# Minibinder variants against a PaaI family thioesterase

The target was a PaaI family thioesterase from Alcaligenaceae.

Target sequence: MTRSVDPDDTNWRERSVPGLMDTLGPLLSKKDGDQWLYGLRIRQEHLNPFNIVHGGTITTLMDQTVSVVAWAHTHKSPCVTVQLNVSFLGSARLGDLLVASGRVVKATGSLLFVEGHIMVNENVIATAQGVMKRVNPN

Starting binder sequence: GFDLEFNPEDFKDSKNYEKAAAFLREAFDQFDEEGGVPTEKQRKGLQFALYNLEMAVLAIIGDEEEQEEAAEAAKEFQEKFNEVEKEAEEAAQ

Modelled complex:
């Protein structure tokens, strides 16, 4: 079993997202077919005292991922997180590449119901369900 | 004075990031030329446009060269916005 870190995979690009994501970042992004994937390379500061990735690190990447997906779905309107439930299904360690993706399951009015998951290689290490609310710019 | 406002209709297609970048450039050029501290409404408009440019880099722009150019522009505008926010905070003291 190989990690998703492939020396020949040069499609990942570093991106700045001001605030908490940059504190943990850089965020990585790449286009995969018609969808976008987001990534975070695990460093020492991302770990808990047991040397596995912190739940907060996973949650930050998850929230960023579903926020972008919701934004794209709402005709480029900002969304705020109302609820984000994360299930931590596996461990990740120093040097692992977290790979996240998300989708809008349903949109009704100003609410968007989202799902996301984070992988290391072929293994799902976290899933999430969330509710986003579109913020009116006016 | 600094009188540009964000117009949501400028963001109605896949090229919304170009309009956001143009709005940001015009706004910061006016700020540099005229000085002063933008109003809270003006800063919210700048923040909204900047957010849209940043998100387009993450989720819309597929061409690699365009994406890198937009990412560099977004970084530059974010730095200018941070300076404007600091000046506004200091003026409120």
């Amino acid at each position: 079993m190989t990690r998703s870190v492939d020396p020949d995979d040069t499609n990942w690009r570093e991106r700045s997202v001001p605030g908490l994501m940059d504190t943990l970042g850089p965020l990585l992004s790449k286009k995969d077919g018609d969808q976008w994937l987001y990534g975070l390379r695990i460093r020492q500061e991302h770990l808990n005292p047991f040397n596995i990735v912190h739940g907060g690190t996973i949650t930050t990447l998850m929230d960023q991922t579903v926020s972008v997906v919701a934004w794209a779905h709402t005709h480029k309107s900002p969304c705020v997180t109302v609820q984000l439930n994360v299930s931590f299904l596996g461990s990740a360690r120093l040097g692992d590449l977290l790979v996240a993706s998300g989708r809008v399951v349903k949109a009704t009015g100003s609410l968007l119901f989202v799902e996301g998951h984070i992988m290391v290689n072929e293994n799902v290490i976290a899933t999430a369900q969330g509710v986003m609310k579109r913020v009116n710019p006016n | 004075g600094f009188d540009l406002e964000f117009n949501p209709e400028d963001f109605k297609d896949s090229k919304n990031y170009e309009k956001a970048a143009a709005f940001l450039r015009e706004a910061f050029d006016q700020f540099d030329e005229e000085g002063g501290v933008p109003t809270e409404k003006q800063r919210k408009g700048l923040q909204f446009a900047l957010y849209n440019l940043e998100m387009a880099v993450l989720a819309i722009i597929g061409d690699e060269e365009e994406q890198e150019e937009a990412a560099e522009a977004a970084k530059e505008f974010q730095e200018k916005f941070n300076e404007v926010e600091k000046e506004a905070e200091e003026a409120a003291q």

All structures here were generated by modelling, and the effects on binding were predicted from those structures rather than measured.

## Helix 3 and the loop that follows it

The first variant, I61N, reduced predicted binding relative to the starting design, which served as the reference. Binder I61, in the loop after helix 3, had only grazed target W36, and with asparagine there the complex could not be modelled with confidence. The loop may depend on a nonpolar side chain at this position, although such a faint contact does little to explain the result. I61 was retained.

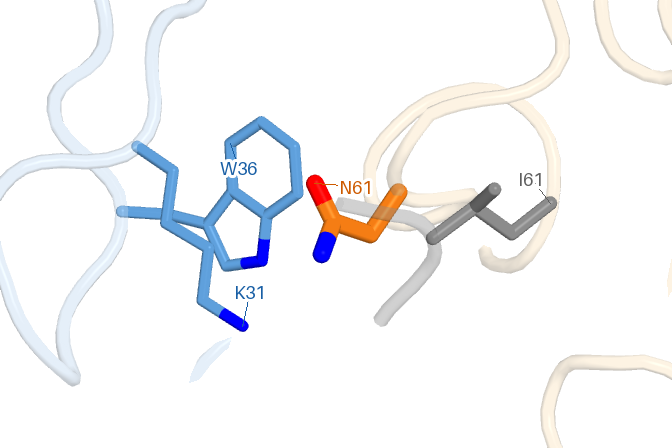
I61N beside target K31 and W36, with the old side chain in gray, the new one in orange and target residues in blue. The close-ups each come from a single predicted structure, whose polar contacts are dashed; the text counts only contacts that most of the models share.

L58Q was expected to hurt binding severely. In the reference, binder L58 of helix 3 lay against target R15, L27 and V68, and its backbone formed a hydrogen bond with target Y38. The glutamine variant yielded no reliable placement of the binder. A polar amide is costly to bury without hydrogen-bonding partners, which may make it a poor substitute for leucine against this largely nonpolar patch. The edit was discarded.

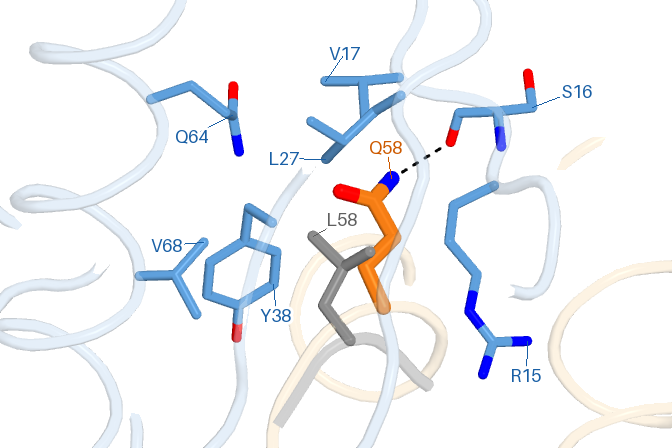
L58Q among target R15, S16, V17, L27, Y38, Q64 and V68.

With Y51L, predicted binding was essentially unchanged. Binder Y51, earlier in helix 3, rested on target W71 and P78, whereas leucine reached only P78. Nearby contacts were redistributed: binder E54 and V57 moved from target P18 and R15, respectively, to V17, and binder A56 met target W71 while N52 stopped packing against it. These gains and losses may have offset one another, and the aromatic ring appeared dispensable. The reference kept Y51.

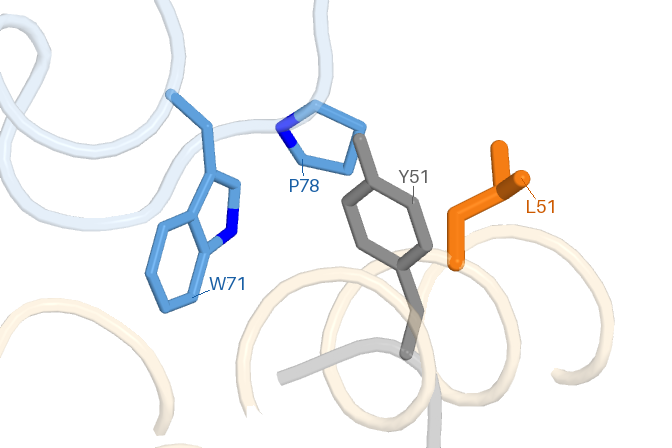
Y51L next to target W71 and P78.

## Positions near target K76

N16G improved predicted binding. Binder N16, in helix 2, had made marginal contact with target K76, and glycine made no persistent contact with the target. The hydrogen bond from binder N52 to target W71 was also lost, so the contacts did not account for the gain. Glycine can adopt backbone angles that are difficult for other residues, and an effect on the binder's local shape is one possibility. This variant became the reference.

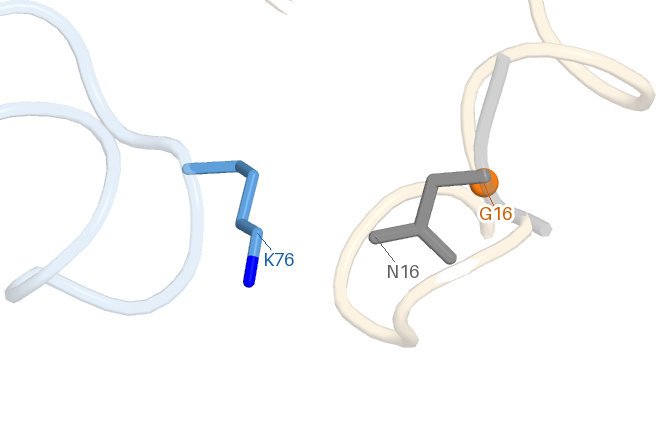
N16G near target K76.

I60D was also expected to help. Binder I60, in the loop after helix 3, had leaned on target W71 and K76. Aspartate preserved the W71 contact and formed a salt bridge with K76, suggesting that a negative charge suited this lysine better than a hydrocarbon did.

Helix 3 adjusted as well. Binder Y51 gained a hydrogen bond to the backbone of target C79, N52 recovered its hydrogen bond to target W71, and E54 shifted from target P18 to V17, while binder V57 and L58 lost contact with target R15. The benefit may therefore have included a better seating of the helix. I60D was carried forward with N16G.

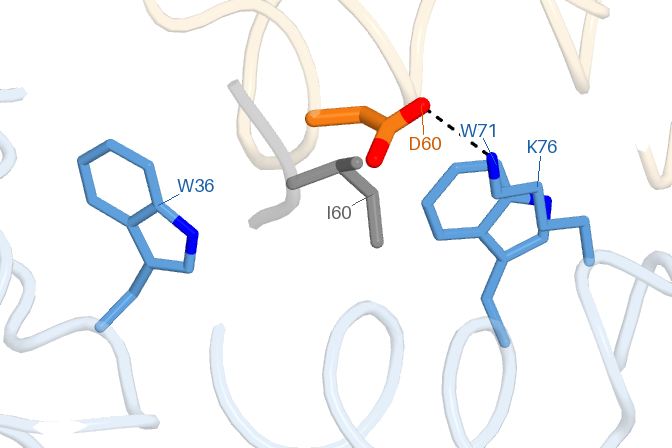
I60D with target W36, W71 and K76.

## Side chains facing target P137 and V68

Predicted binding was reduced by F6Y. Binder F6, in a loop near the N-terminus, had only brushed target P137, and tyrosine made fuller contact with that proline. At the same time, binder D60 gave up its W71 contact and K76 salt bridge and paired with target R15 instead. Binder I61 came against target W71, and binder Q67 no longer packed against R15. A small local gain thus appeared to be outweighed by a rearrangement elsewhere, though how the added hydroxyl would cause this was unclear. F6 was retained.

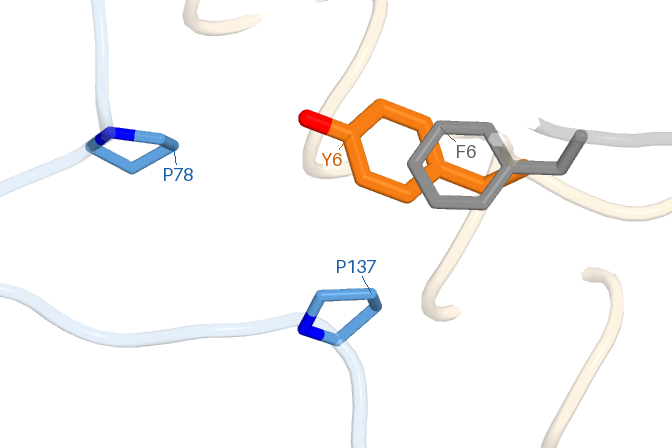
F6Y beside target P78 and P137.

L58F caused a large reduction in predicted binding. In the current reference, binder L58 sat against target V17, Q64 and V68. Phenylalanine kept these contacts and the backbone hydrogen bond to target Y38, and also reached R15 and L27. Binder V57 gained a backbone hydrogen bond to target R15, and binder K75 met target P18.

The adjacent loop, however, lost the backbone hydrogen bond from binder A59 to target W36, along with the contacts of D60 with target W71 and K76. The bulkier ring probably pushed this loop out of position. Taken with L58Q, the result suggested that the site required both the nonpolar character and the approximate size of leucine, which was kept.

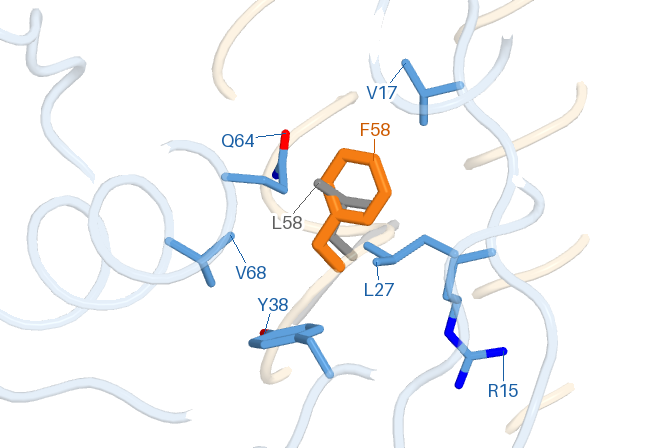
L58F among target R15, V17, L27, Y38, Q64 and V68.

## The loop beside target K31 and W36

The combined edit A56S/A59G/G62E improved predicted binding. Binder position 56, in helix 3, barely reached target W71 as either alanine or serine. In the loop, G59 maintained the backbone hydrogen bond that A59 had made to target W36. The clearest change was at binder position 62, where glycine had made no lasting contact and glutamate lay along target K31 and W36, forming a salt bridge with K31.

Glutamate is long enough to rest on a tryptophan ring while presenting its charge to a lysine, which offered a plausible explanation. None of the edits was tested alone, however, so the gain could not be assigned to any one of them. All three entered the reference.

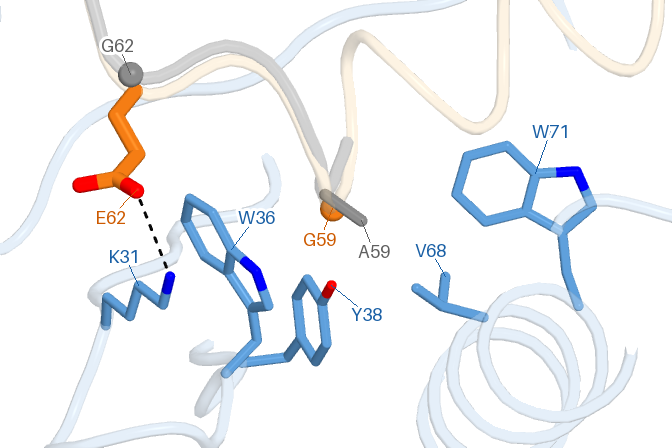
A59G and G62E with target K31, W36, Y38, V68 and W71.

D60G was expected to hurt binding. Removing the binder's aspartate side chain eliminated the salt bridge with target K76 and left only a faint contact with target W71. Because aspartate had now outperformed both isoleucine and glycine, the charge pair was a likely source of its advantage. Extra flexibility next to binder G59 may have added to the cost. D60 stayed in the reference.

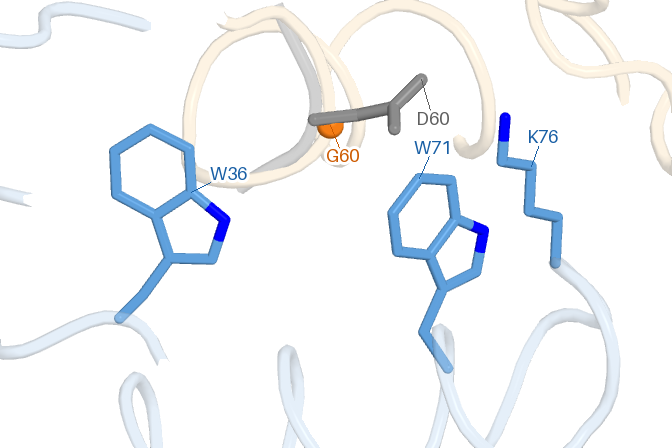
D60G near target W36, W71 and K76.

For E18K/F31I/D60G, predicted binding was again reduced. Binder positions 18 and 31, both in helix 2, had no sustained contact with the target before or after editing. G60 lost the interactions of aspartate with target W71 and K76, and binder E62 no longer rested on target W36. D60G had been unfavorable by itself and could explain the decline, leaving the individual effects of the helix 2 edits unresolved. The variant was not adopted.

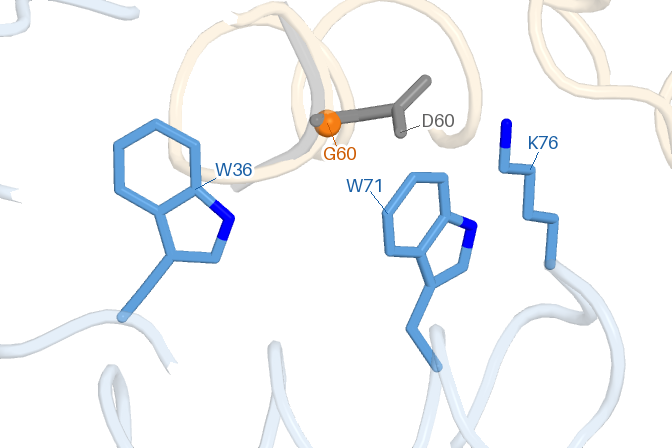
The D60G edit of E18K/F31I/D60G, with target W36, W71 and K76.

## Around target W71, K76 and P78

Y51V left predicted binding about the same. Binder Y51 contacted target W71 and P78 and hydrogen-bonded to the backbone of C79. Valine retained only the P78 contact, while binder N52 also came against P78. Tyrosine, leucine and valine all touched this proline, so a modest nonpolar contact there may have been sufficient, with the ring and hydroxyl adding little overall. Y51 remained in place.

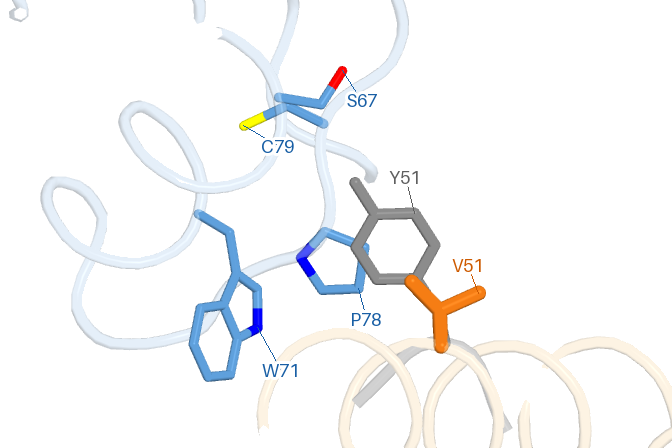
Y51V with target S67, W71, P78 and C79.

S14D was expected neither to help nor to hurt. Binder S14, in the loop before helix 2, lay at the edge of contact with target K76. Aspartate formed no stable interaction with the target, and the backbone hydrogen bond from binder D13 to K76 disappeared. The contrast with position 60 suggested that an acid near this lysine helped only when placed to pair with it. S14 was kept.

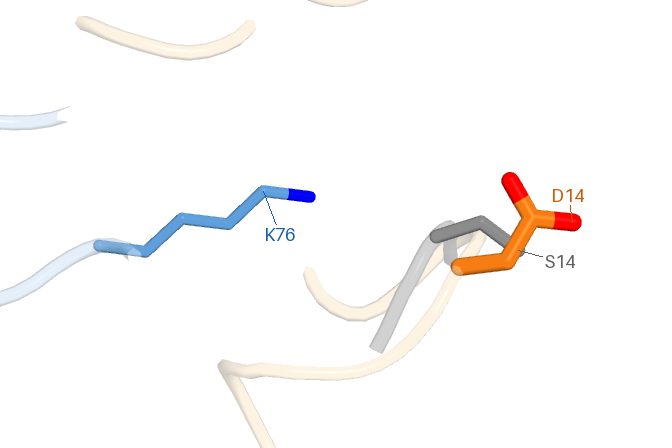
S14D near target K76.

The variant F6Y/F31I/D60G had reduced predicted binding. Binder F6, which in this reference rested on target P137, lost that contact as tyrosine, and binder position 31 remained away from the target. G60 lacked the W71 contact and K76 salt bridge and only skimmed target W36. F6Y and D60G had each been unfavorable alone, so either or both could have contributed, and the role of F31I was not isolated. None of these edits was carried forward.

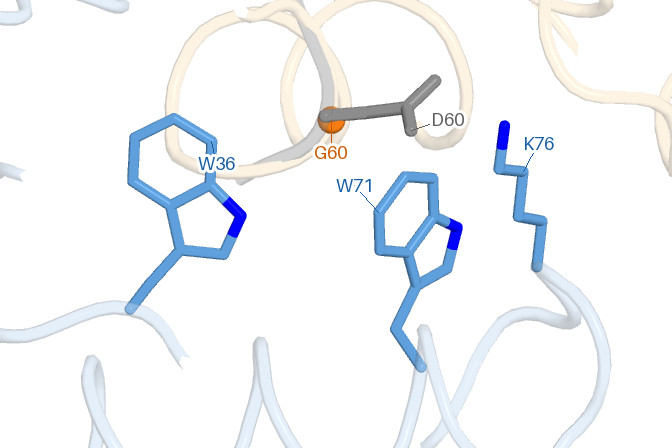
The D60G edit of F6Y/F31I/D60G, with target W36, W71 and K76.

## The N-terminal segment of the binder

D3E made no appreciable difference to predicted binding. Binder position 3 lay in the N-terminal loop, and neither acid engaged the target consistently. A similar result was reasonable for an edit that preserved charge away from the interface. The reference kept D3.

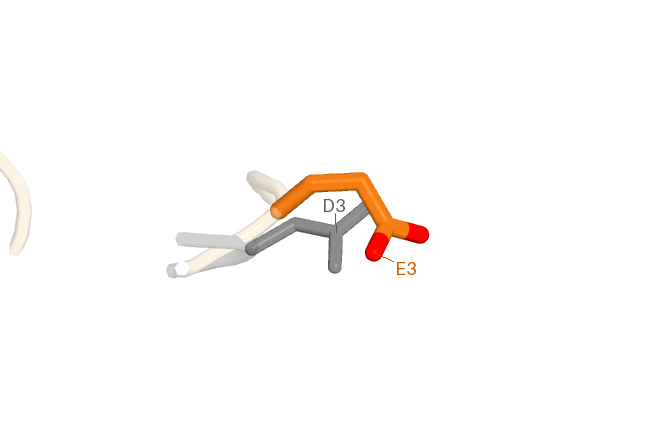
D3E, with no target residue close enough to be drawn.

Predicted binding was likewise unchanged by P8A. Binder P8, in helix 1, sat against target P137, and alanine maintained the contact. A small nonpolar side chain seemed adequate here, with no evident need for the rigid proline ring. P8 was retained.

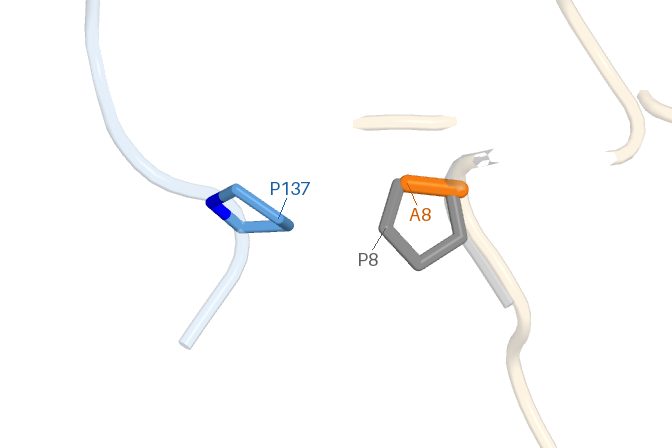
P8A against target P137.

K12Q had no clear effect on predicted binding. Binder K12, also in helix 1, lay against target H75. Glutamine kept that contact and added a hydrogen bond to target S77. At the rim of an interface, such a bond often just replaces one to water, which may explain why it brought no benefit. The edit was not adopted.

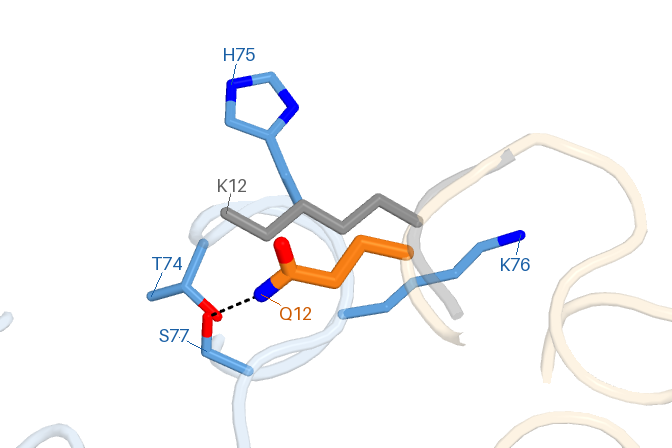
K12Q with target T74, H75, K76 and S77.

## The final complex

The best design overall was N16G/A56S/A59G/I60D/G62E. Its predicted binding was greatly improved over the starting design, and its interface was modelled with confidence.

Final binder sequence: GFDLEFNPEDFKDSKGYEKAAAFLREAFDQFDEEGGVPTEKQRKGLQFALYNLEMSVLGDIEDEEEQEEAAEAAKEFQEKFNEVEKEAEEAAQ

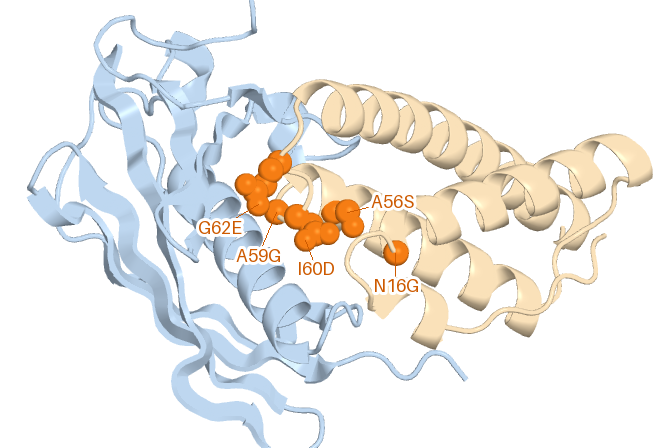
The final complex, with the target in pale blue, the binder in pale orange and side chains that differ from the start as orange spheres.

## What the target asked of a binder

The predictions favored a nonpolar face on helix 3. Binder L58, against target V17, Q64 and V68, was especially sensitive, tolerating neither polar glutamine nor bulky phenylalanine. Position 51 accepted aromatic or aliphatic side chains against target P78. Other modelled contacts were not tested by editing: binder F48 with target P78 and P137, N52 with W71 and the K76 backbone, M55 with S67, V68 and W71, E54 and V57 with V17, and Q67 and Q78 of helix 4 with R15 and P18, respectively.

In the loop after helix 3, the predictions favored acids positioned to reach target lysines. D60 opposite K76 had the strongest support, while E62 beside K31 and W36 was supported only together with S56 and G59. Backbone hydrogen bonds from binder positions 58 and 59 to target Y38 and W36 completed this region. Glycine was preferred to asparagine at binder position 16 for reasons the contacts did not reveal, and the edits at positions 3, 8, 12 and 14 were neutral.

Besides the substitutions at L58, the predictions argued against asparagine at binder position 61, glycine at 60 and tyrosine at 6. Added contacts brought no predicted benefit when they came at the cost of the loop's hold on target W36, W71 and K76.